User: What chemical problem does this site pose? The target is a MalT-like TPR region domain-containing protein from unclassified Gammaproteobacteria, possibly a single domain of it.

Target sequence: MSWRSKGSWQVSIDTTSLLASDLQILGLCFLQLNDKANAKVYLDKQLHLLREADEWLYLPSGFNARAAYYWEIGEYVLAQKDLLEALEISRRTGARLGEWETCINLAQLHFQQGNIAKSKKYLKEMQRVPGMELYRFRDQQLLMLQNALYGNNRAECAELSVMSASGEAALEG

Starting binder, a 67-residue minibinder: NSLKIILKAVKKLKNAGDDPDKYEKIILEAIKEIRKIAGDDDSYDGYWKILFVLVKLLKKLKKKKKK

Predicted structure:
């Protein structure tokens, strides 16, 4: 029986999601290794695969990853475009984690561009996403943003150079 | 366990020079090993822990190269 049957369709979808996840991680790793050309290849491929497979749950993560790439190379308009796409998809589909993550990154983007009002606005929108208090991996990013917007720790936030999943709580467990 | 896998990968990447094919192989092997420890559960918490630790350690490698 050909893999065009129901089983091959399901296997193809699962394989695409795992491949896109690996490509996303590869892209972010190559960006940190300063291989910008290969980073872009991996990140464009993962988004293409996710779009073709209608992987709405993972699309916001894919756009957030490419936005971090665009930010690192100075393409701020493209970074914002990807973040707004991720936010729209998350809200349309009810992807709470995507909405939460994207609001954090939009807050950071606007803070670093000097748009304090929009930065605070997105932090408030992030706080209204239900159930996200259980996720700790972005605690460091959030603490630094909150201190920069409402406290005296602006020097620490000025050292943020790349939008990323920068929560330091990853070593908890 | 995951830290041991990540540190081994960083050591291999440090010794791979500027070979993107070697980088890809080393990173994919590390991802596969970490995924085995996390099981088949692709919960966001486990996945992002892997990504964050790997990316953070690669940032440290990038900073050393600047010196």
């Amino acid at each position: 029986m050909s893999w065009r049957s129901k089983g091959s369709w399901q296997v193809s979808i699962d394989t695409t999601s795992l491949l896109a996840s690996d490509l996303q991680i590869l892209g972010l790793c190559f960006l940190q290794l300063n291989d910008k050309a290969n980073a872009k290849v991996y990140l464009d491929k993962q988004l293409h695969l996710l779009r073709e497979a209608d992987e709405w749950l993972y699309l916001p993560s894919g756009f957030n990853a490419r936005a971090a790439y665009y930010w690192e190379i100075g393409e701020y308009v493209l970074a914002q475009k990807d973040l707004l796409e991720a936010l729209e998809i998350s809200r349309r589909t009810g992807a709470r984690l995507g909405e939460w993550e994207t609001c954090i990154n939009l807050a950071q983007l606007h803070f670093q561009q000097g748009n304090i009002a929009k930065s605070k606005k997105y932090l408030k929108e992030m706080q209204r996403v239900p159930g996200m208090e259980l996720y700790r991996f972005r605690d460091q990013q959030l603490l630094m943003l909150q201190n920069a917007l409402y406290g005296n720790n602006r020097a620490e936030c000025a050292e943020l150079s790349v939008m990323s999943a920068s929560g330091e709580a990853a070593l908890e467990g | 366990n995951s830290l041991k896998i990540i540190l081994k990968a960083v050591k291999k990447l440090k010794n791979a020079g500027d070979d993107p094919d070697k980088y890809e192989k080393i990173i994919l092997e590390a991802i596969k090993e970490i995924r085995k420890i996390a099981g088949d559960d692709d919960s966001y918490d486990g996945y992002w822990k892997i990504l964050f630790v790997l990316v953070k350690l690669l940032k440290k490698l990038k900073k050393k190269k600047k010196k």

Expert: The site is mostly helical and mixes oily side chains with polar and acidic ones. A binder has to cover the oily surface without stranding polar groups away from water or a partner, and this one lays its second and third helices against it. All structures and binding changes here are computed predictions, not observations. Each step mutates the binder and is compared with the parent sequence, the best design so far.

User: In helix 2, Arg35 forms a salt bridge with target Asp22. What does Arg35 to Gln do?

Expert: Predicted affinity falls sharply, and no reliable bound arrangement emerges. Glutamine is polar but neutral, so the lost charge pairing is the likely cause.

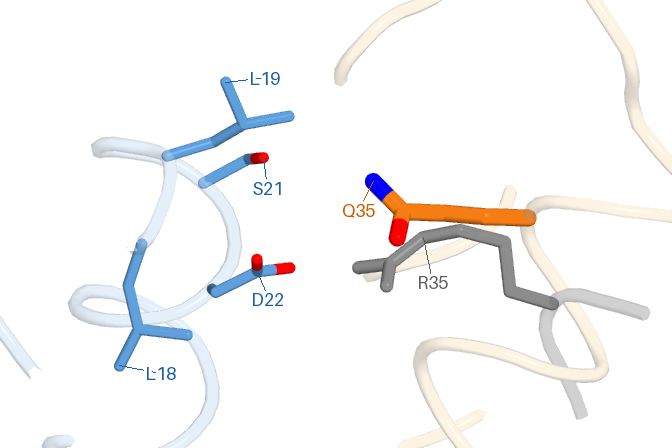
Arg35 to Gln near target Leu18 and Asp22, with the old side chain gray, the new one orange and target residues blue. Each close-up shows one of several predicted models, with close polar atoms joined by dashes; some don't hold up in repeat predictions, and the text doesn't count them.

User: Tyr44, in a binder loop, rests against target Leu97 and Phe137 and hydrogen-bonds to Glu101. What about Tyr44 to Leu?

Expert: The calculation registers little difference. Leucine makes no lasting target contact, while binder Lys62 picks up target Gln32. The tyrosine's contacts appear dispensable.

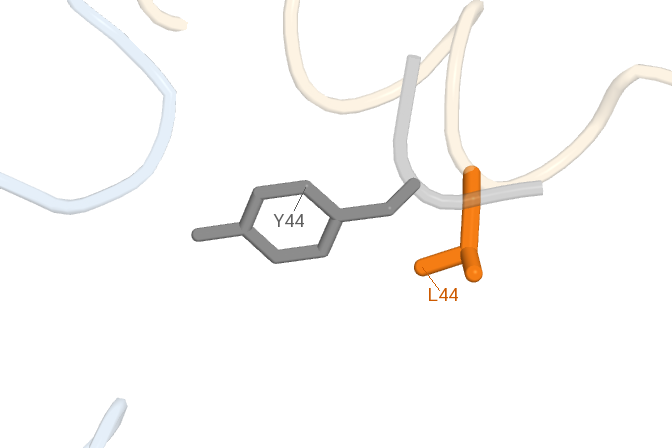
Tyr44 to Leu, with the old binder laid onto the new pose and no target residue near enough to draw.

User: Back at the bridge to target Asp22, how does Arg35 to Lys fare?

Expert: Predicted affinity holds steady. Lysine keeps the bridge, and binder Leu28 trades target Asp22 for Leu18. Set beside glutamine, this suggests that positive charge matters more than arginine's particular shape.

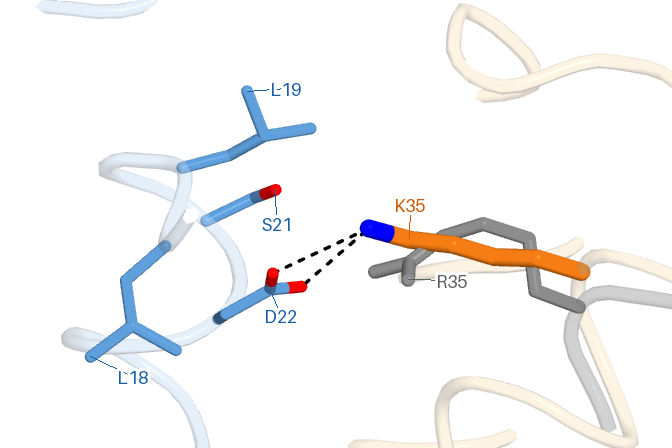
Arg35 to Lys beside target Leu18, Ser21 and Asp22.

User: The binder's loop residue Asp42 only grazes target Tyr58. What follows from Asp42 to Asn?

Expert: The modelled interface is about as good as before. Asparagine finds no steady partner, though binder Val53 gains target Leu171. The negative charge here seems to contribute little.

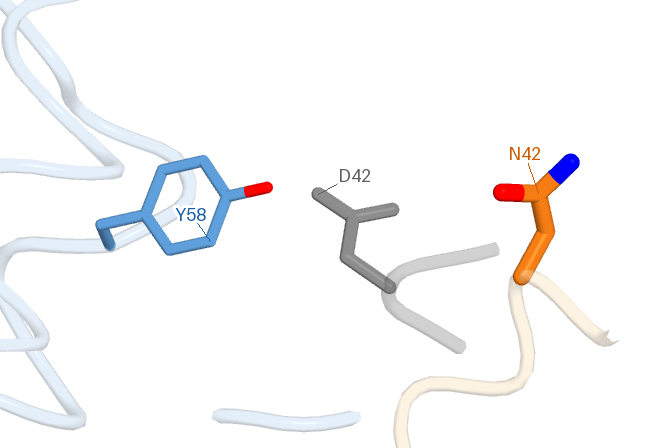
Asp42 to Asn near target Tyr58.

User: And reversing that charge near target Tyr58, with Asp42 to Arg?

Expert: It is neither favored nor disfavored by the calculation. Arginine reaches target Leu18 and Tyr58, while binder Trp48 loses target Glu101. Added contact need not mean tighter predicted binding.

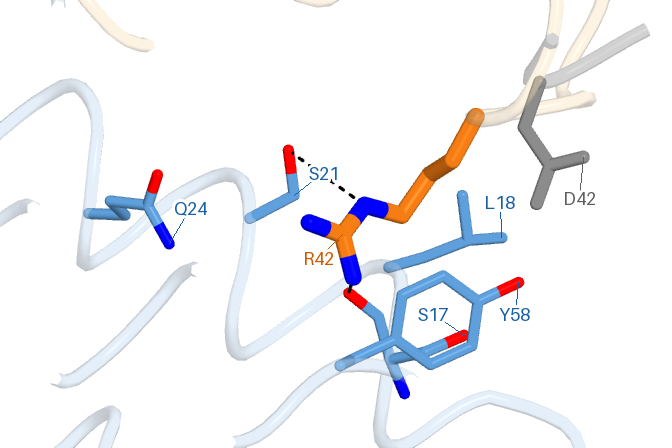
Asp42 to Arg with target Leu18, Ser21 and Tyr58.

User: Glu24 in helix 2 lies against target Leu26 and Tyr42, hydrogen-bonding to the tyrosine. What does Glu24 to Asp do?

Expert: It is predicted to impair binding severely. Aspartate keeps those contacts and adds target Phe30, but the binder shifts and its Ile27 loses Phe30. With a side chain one carbon shorter, keeping the hydrogen bond may pull the helix out of its preferred position.

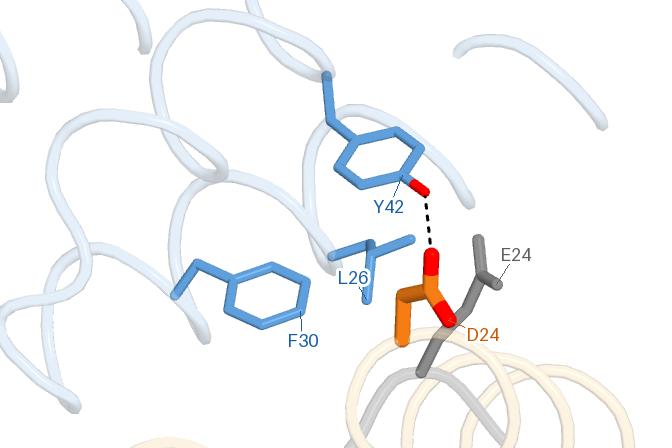
Glu24 to Asp among target Leu26, Phe30 and Tyr42.

User: Leu28, on the same helix, touches target Asp22 and Leu26. What happens with Leu28 to Asn?

Expert: The modelled interface deteriorates badly, leaving no trustworthy placement. Asparagine is close to leucine in size, but its amide is probably a poor match for the oily target Leu26.

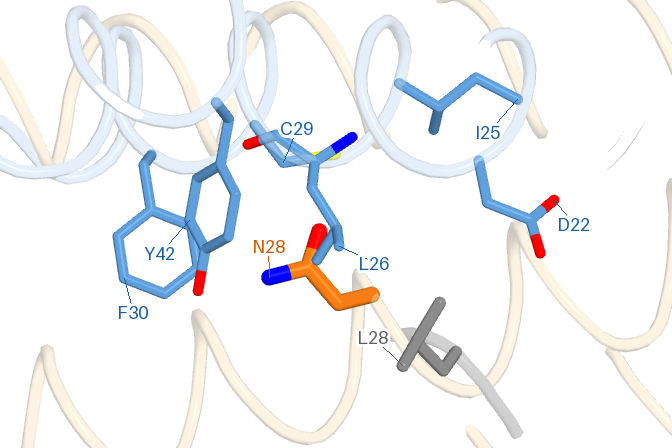
Leu28 to Asn, laid onto the earlier design's pose, near target Asp22, Ile25 and Leu26.

User: What about Arg35 to Ile, at the salt bridge with target Asp22?

Expert: The calculation strongly disfavors it and cannot place the binder with confidence. Isoleucine offers the carboxylate no partner, consistent with a need for positive charge.

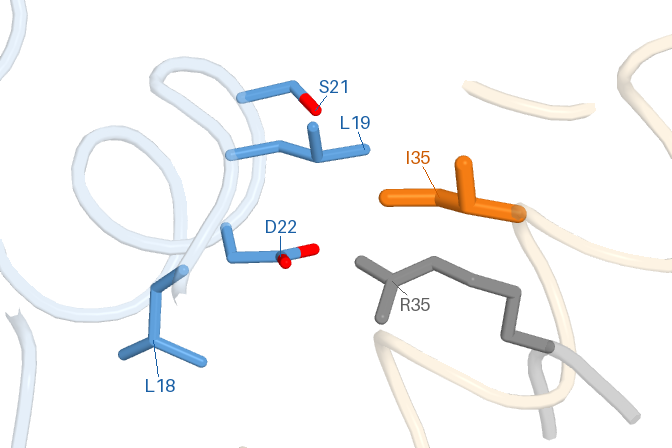
Arg35 to Ile near target Leu18 and Asp22.

User: Pro20 in helix 2 sits against target Phe30. How does Pro20 to Leu turn out?

Expert: Predicted affinity drops steeply, and the docking becomes uncertain. Leucine would seem a reasonable neighbor for an aromatic ring, so the contacts do not explain this.

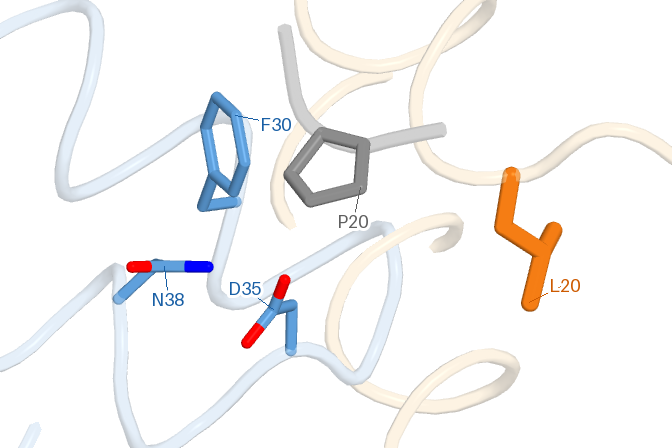
Pro20 to Leu, laid onto the earlier design's pose, near target Phe30, Asp35 and Asn38.

User: What does Tyr44 to Ile do, given the tyrosine's contacts with target Leu97, Glu101 and Phe137?

Expert: Predicted binding is essentially unchanged. The binder moves, and isoleucine holds no steady contact. As with leucine, the interface seems to manage without this ring.

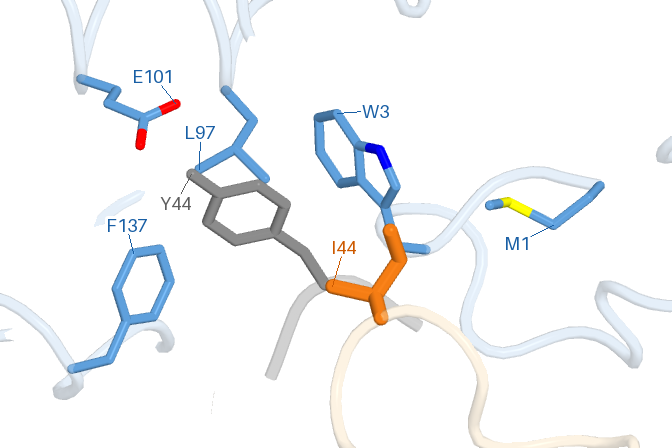
Tyr44 to Ile with target Leu97, Glu101 and Phe137.

User: And Glu24 to Asn, where glutamate meets target Leu26 and Tyr42?

Expert: The modelled interface deteriorates greatly, with no dependable bound position. Asparagine and aspartate are both shorter than glutamate, so reach is a plausible shared cause. Keeping the charge alone is not enough.

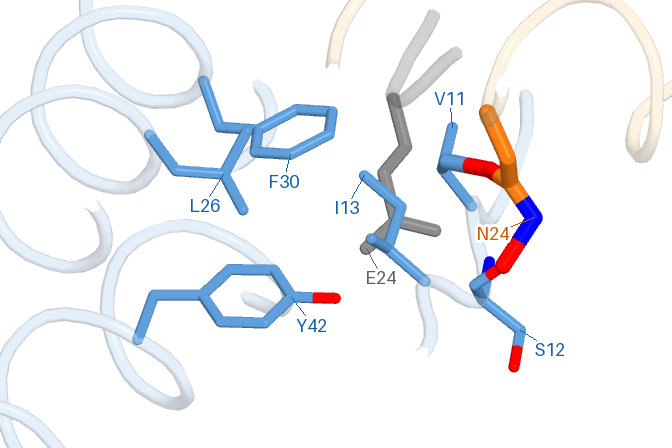
Glu24 to Asn near target Leu26, Phe30 and Tyr42.

User: In helix 3, Phe52 lies on target Gly167 and Glu168. What comes of Phe52 to Met?

Expert: Predicted affinity stays about level. Methionine only brushes target Phe137 and Ser166, while binder Asp21 gains a salt bridge to target Arg4 and binder Glu24 meets target Ser2. Either the ring adds little or these contacts compensate.

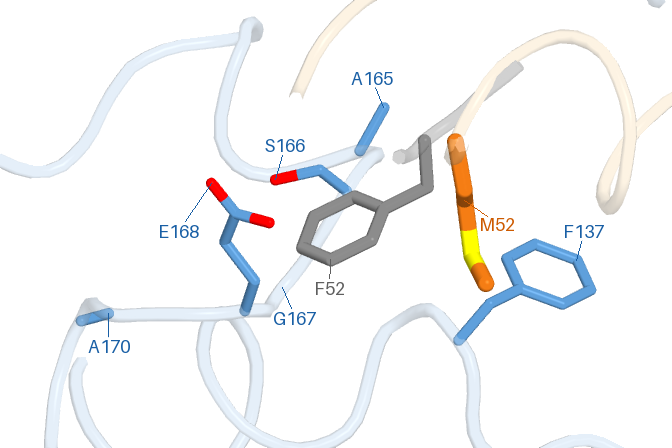
Phe52 to Met near target Phe137, Ser166, Gly167 and Glu168.

User: How about Leu28 to Val, at the contact with target Asp22 and Leu26?

Expert: That is predicted to impair binding, though less than asparagine. Valine touches target Leu18 and Leu26, the binder shifts, and its Trp48 loses target Glu101. Being nonpolar probably helps, but leucine's length and shape seem to matter too.

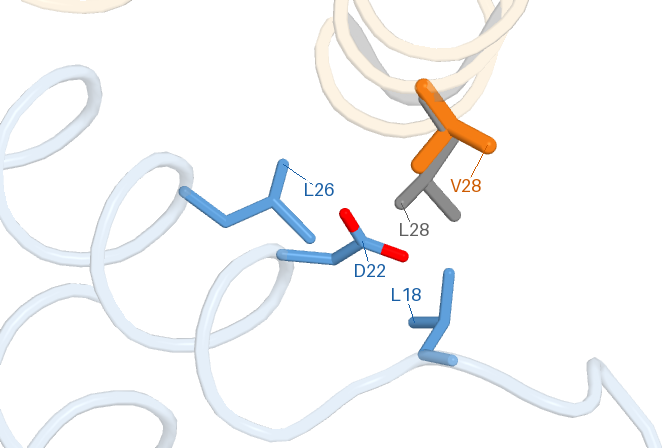
Leu28 to Val among target Leu18, Asp22 and Leu26.

User: Tyr23 in helix 2 covers target Phe30 and Leu33. What does Tyr23 to Trp do?

Expert: The modelled interface improves, and this becomes the parent sequence. Tryptophan keeps both partners, and its larger ring may cover them better. The binder also resettles: its Trp48 leaves target Glu101 for Ser21 and Ile25, and its Leu58 gains target Gln32. Binder Glu24 and Leu28 lose packing against target Tyr42 and Asp22, respectively. The benefit may therefore be partly indirect.

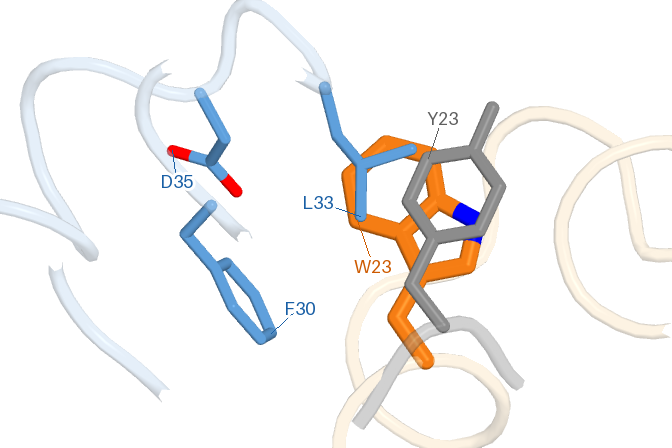
Tyr23 to Trp beside target Phe30, Leu33 and Asp35.

User: With Trp23 in place, what about Pro20 to Arg, at the contact with target Phe30?

Expert: Predicted affinity hardly moves, so proline stays. Arginine keeps Phe30 and forms a salt bridge with target Asp35, amid small rearrangements elsewhere. Proline is evidently not essential here. Arginine may suit this partly polar spot better than leucine, but the two have different parent sequences.

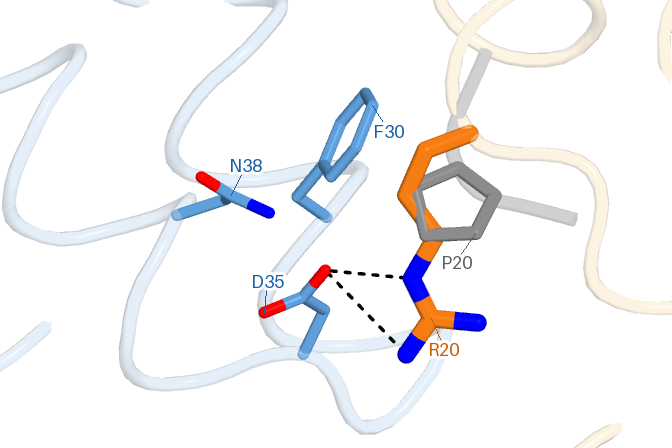
Pro20 to Arg with target Phe30, Asp35 and Asn38.

User: Tyr47 in helix 3 now hydrogen-bonds to target Asp22. What is the effect of Tyr47 to Met?

Expert: The calculation has no real preference. Methionine makes no stable contact, and binder Lys59 loses a salt bridge to target Glu72. New packing elsewhere, against target Val162 and Leu171, may offset these losses.

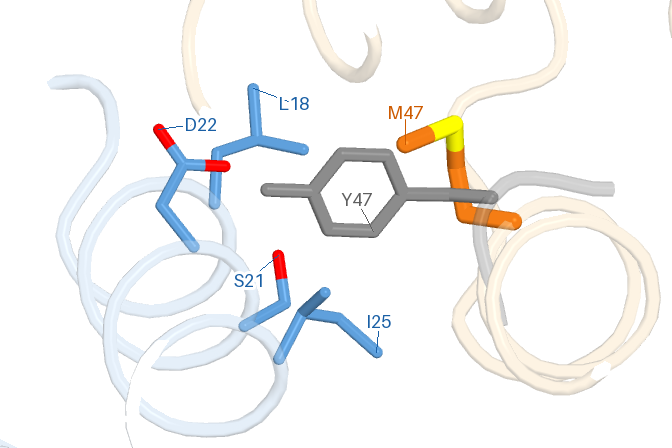
Tyr47 to Met near target Ser21, Asp22 and Ile25.

User: In this parent sequence, Tyr44 just skims target Ser21, Ser61 and Ala170. What about Tyr44 to Arg?

Expert: The modelled interface neither improves nor deteriorates appreciably. Arginine lies against target Leu18 and Tyr58, as it does from binder position 42, again without benefit. This loop appears permissive.

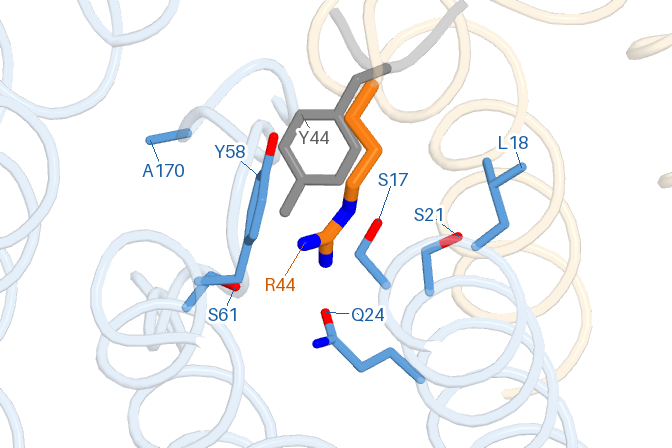
Tyr44 to Arg near target Leu18, Ser21 and Tyr58.

User: Arg35 still pairs with target Asp22. How does Arg35 to Leu fare?

Expert: It is heavily disfavored by the calculation, and no convincing complex forms. Every neutral replacement tried here behaves this way, which points to the salt bridge as an anchor.

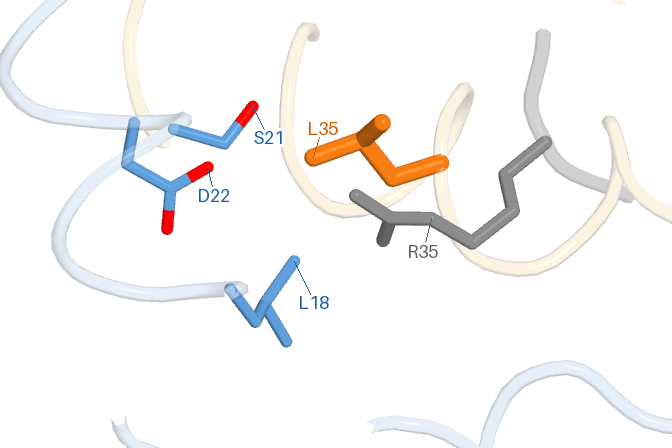
Arg35 to Leu near target Leu18, Ser21 and Asp22.

User: Trp48 in helix 3 contacts target Ser21, Gln24, Ile25 and Ala170. What does Trp48 to Arg do?

Expert: Predicted affinity rises, and the mutation joins the parent sequence. Arginine stays against target Ser21 and hydrogen-bonds to Gln24. Binder Glu24 regains its packing on target Tyr42 and binder Tyr44 hydrogen-bonds to target Ser61, although the bridge from binder Lys59 to target Glu72 is lost. A flexible hydrogen-bond donor probably suits this polar patch better than a bulky ring.

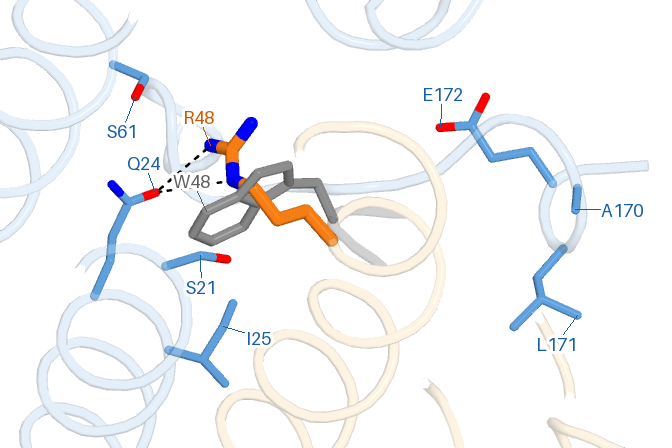
Trp48 to Arg among target Ser21, Gln24 and Ile25.

User: Which design comes out best overall?

Expert: The one carrying Tyr23 to Trp and Trp48 to Arg. It is predicted to bind far better than the starting binder, and its interface is modelled with confidence.

Final sequence: NSLKIILKAVKKLKNAGDDPDKWEKIILEAIKEIRKIAGDDDSYDGYRKILFVLVKLLKKLKKKKKK

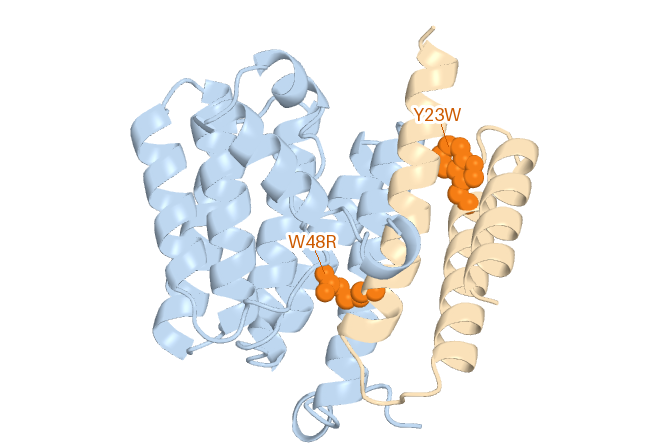
The final complex, with the target pale blue, the binder pale orange and the side chains that differ from the start as orange spheres.

User: So what does this target want from a binder?

Expert: The predictions favor a well-fitted helix 2. That means a positive charge at binder position 35, arginine or lysine, facing target Asp22; leucine at 28 against target Leu26; glutamate at 24 reaching target Tyr42; and tryptophan at 23 over target Phe30 and Leu33.

On helix 3, they favor arginine over tryptophan at 48, beside target Ser21 and Gln24. Binder Ile27, Ile31, Leu51, Leu54, Val55 and Leu58 add nonpolar packing along target Ile25, Leu28, Cys29 and Leu33, though no step tests them. Binder positions 42, 44, 47 and 52 accept the replacements tried, without predicted gain.

The calculation argues against a neutral residue at 35, a shorter side chain at 24, a polar or smaller one at 28, and leucine at 20, where proline or arginine is tolerated.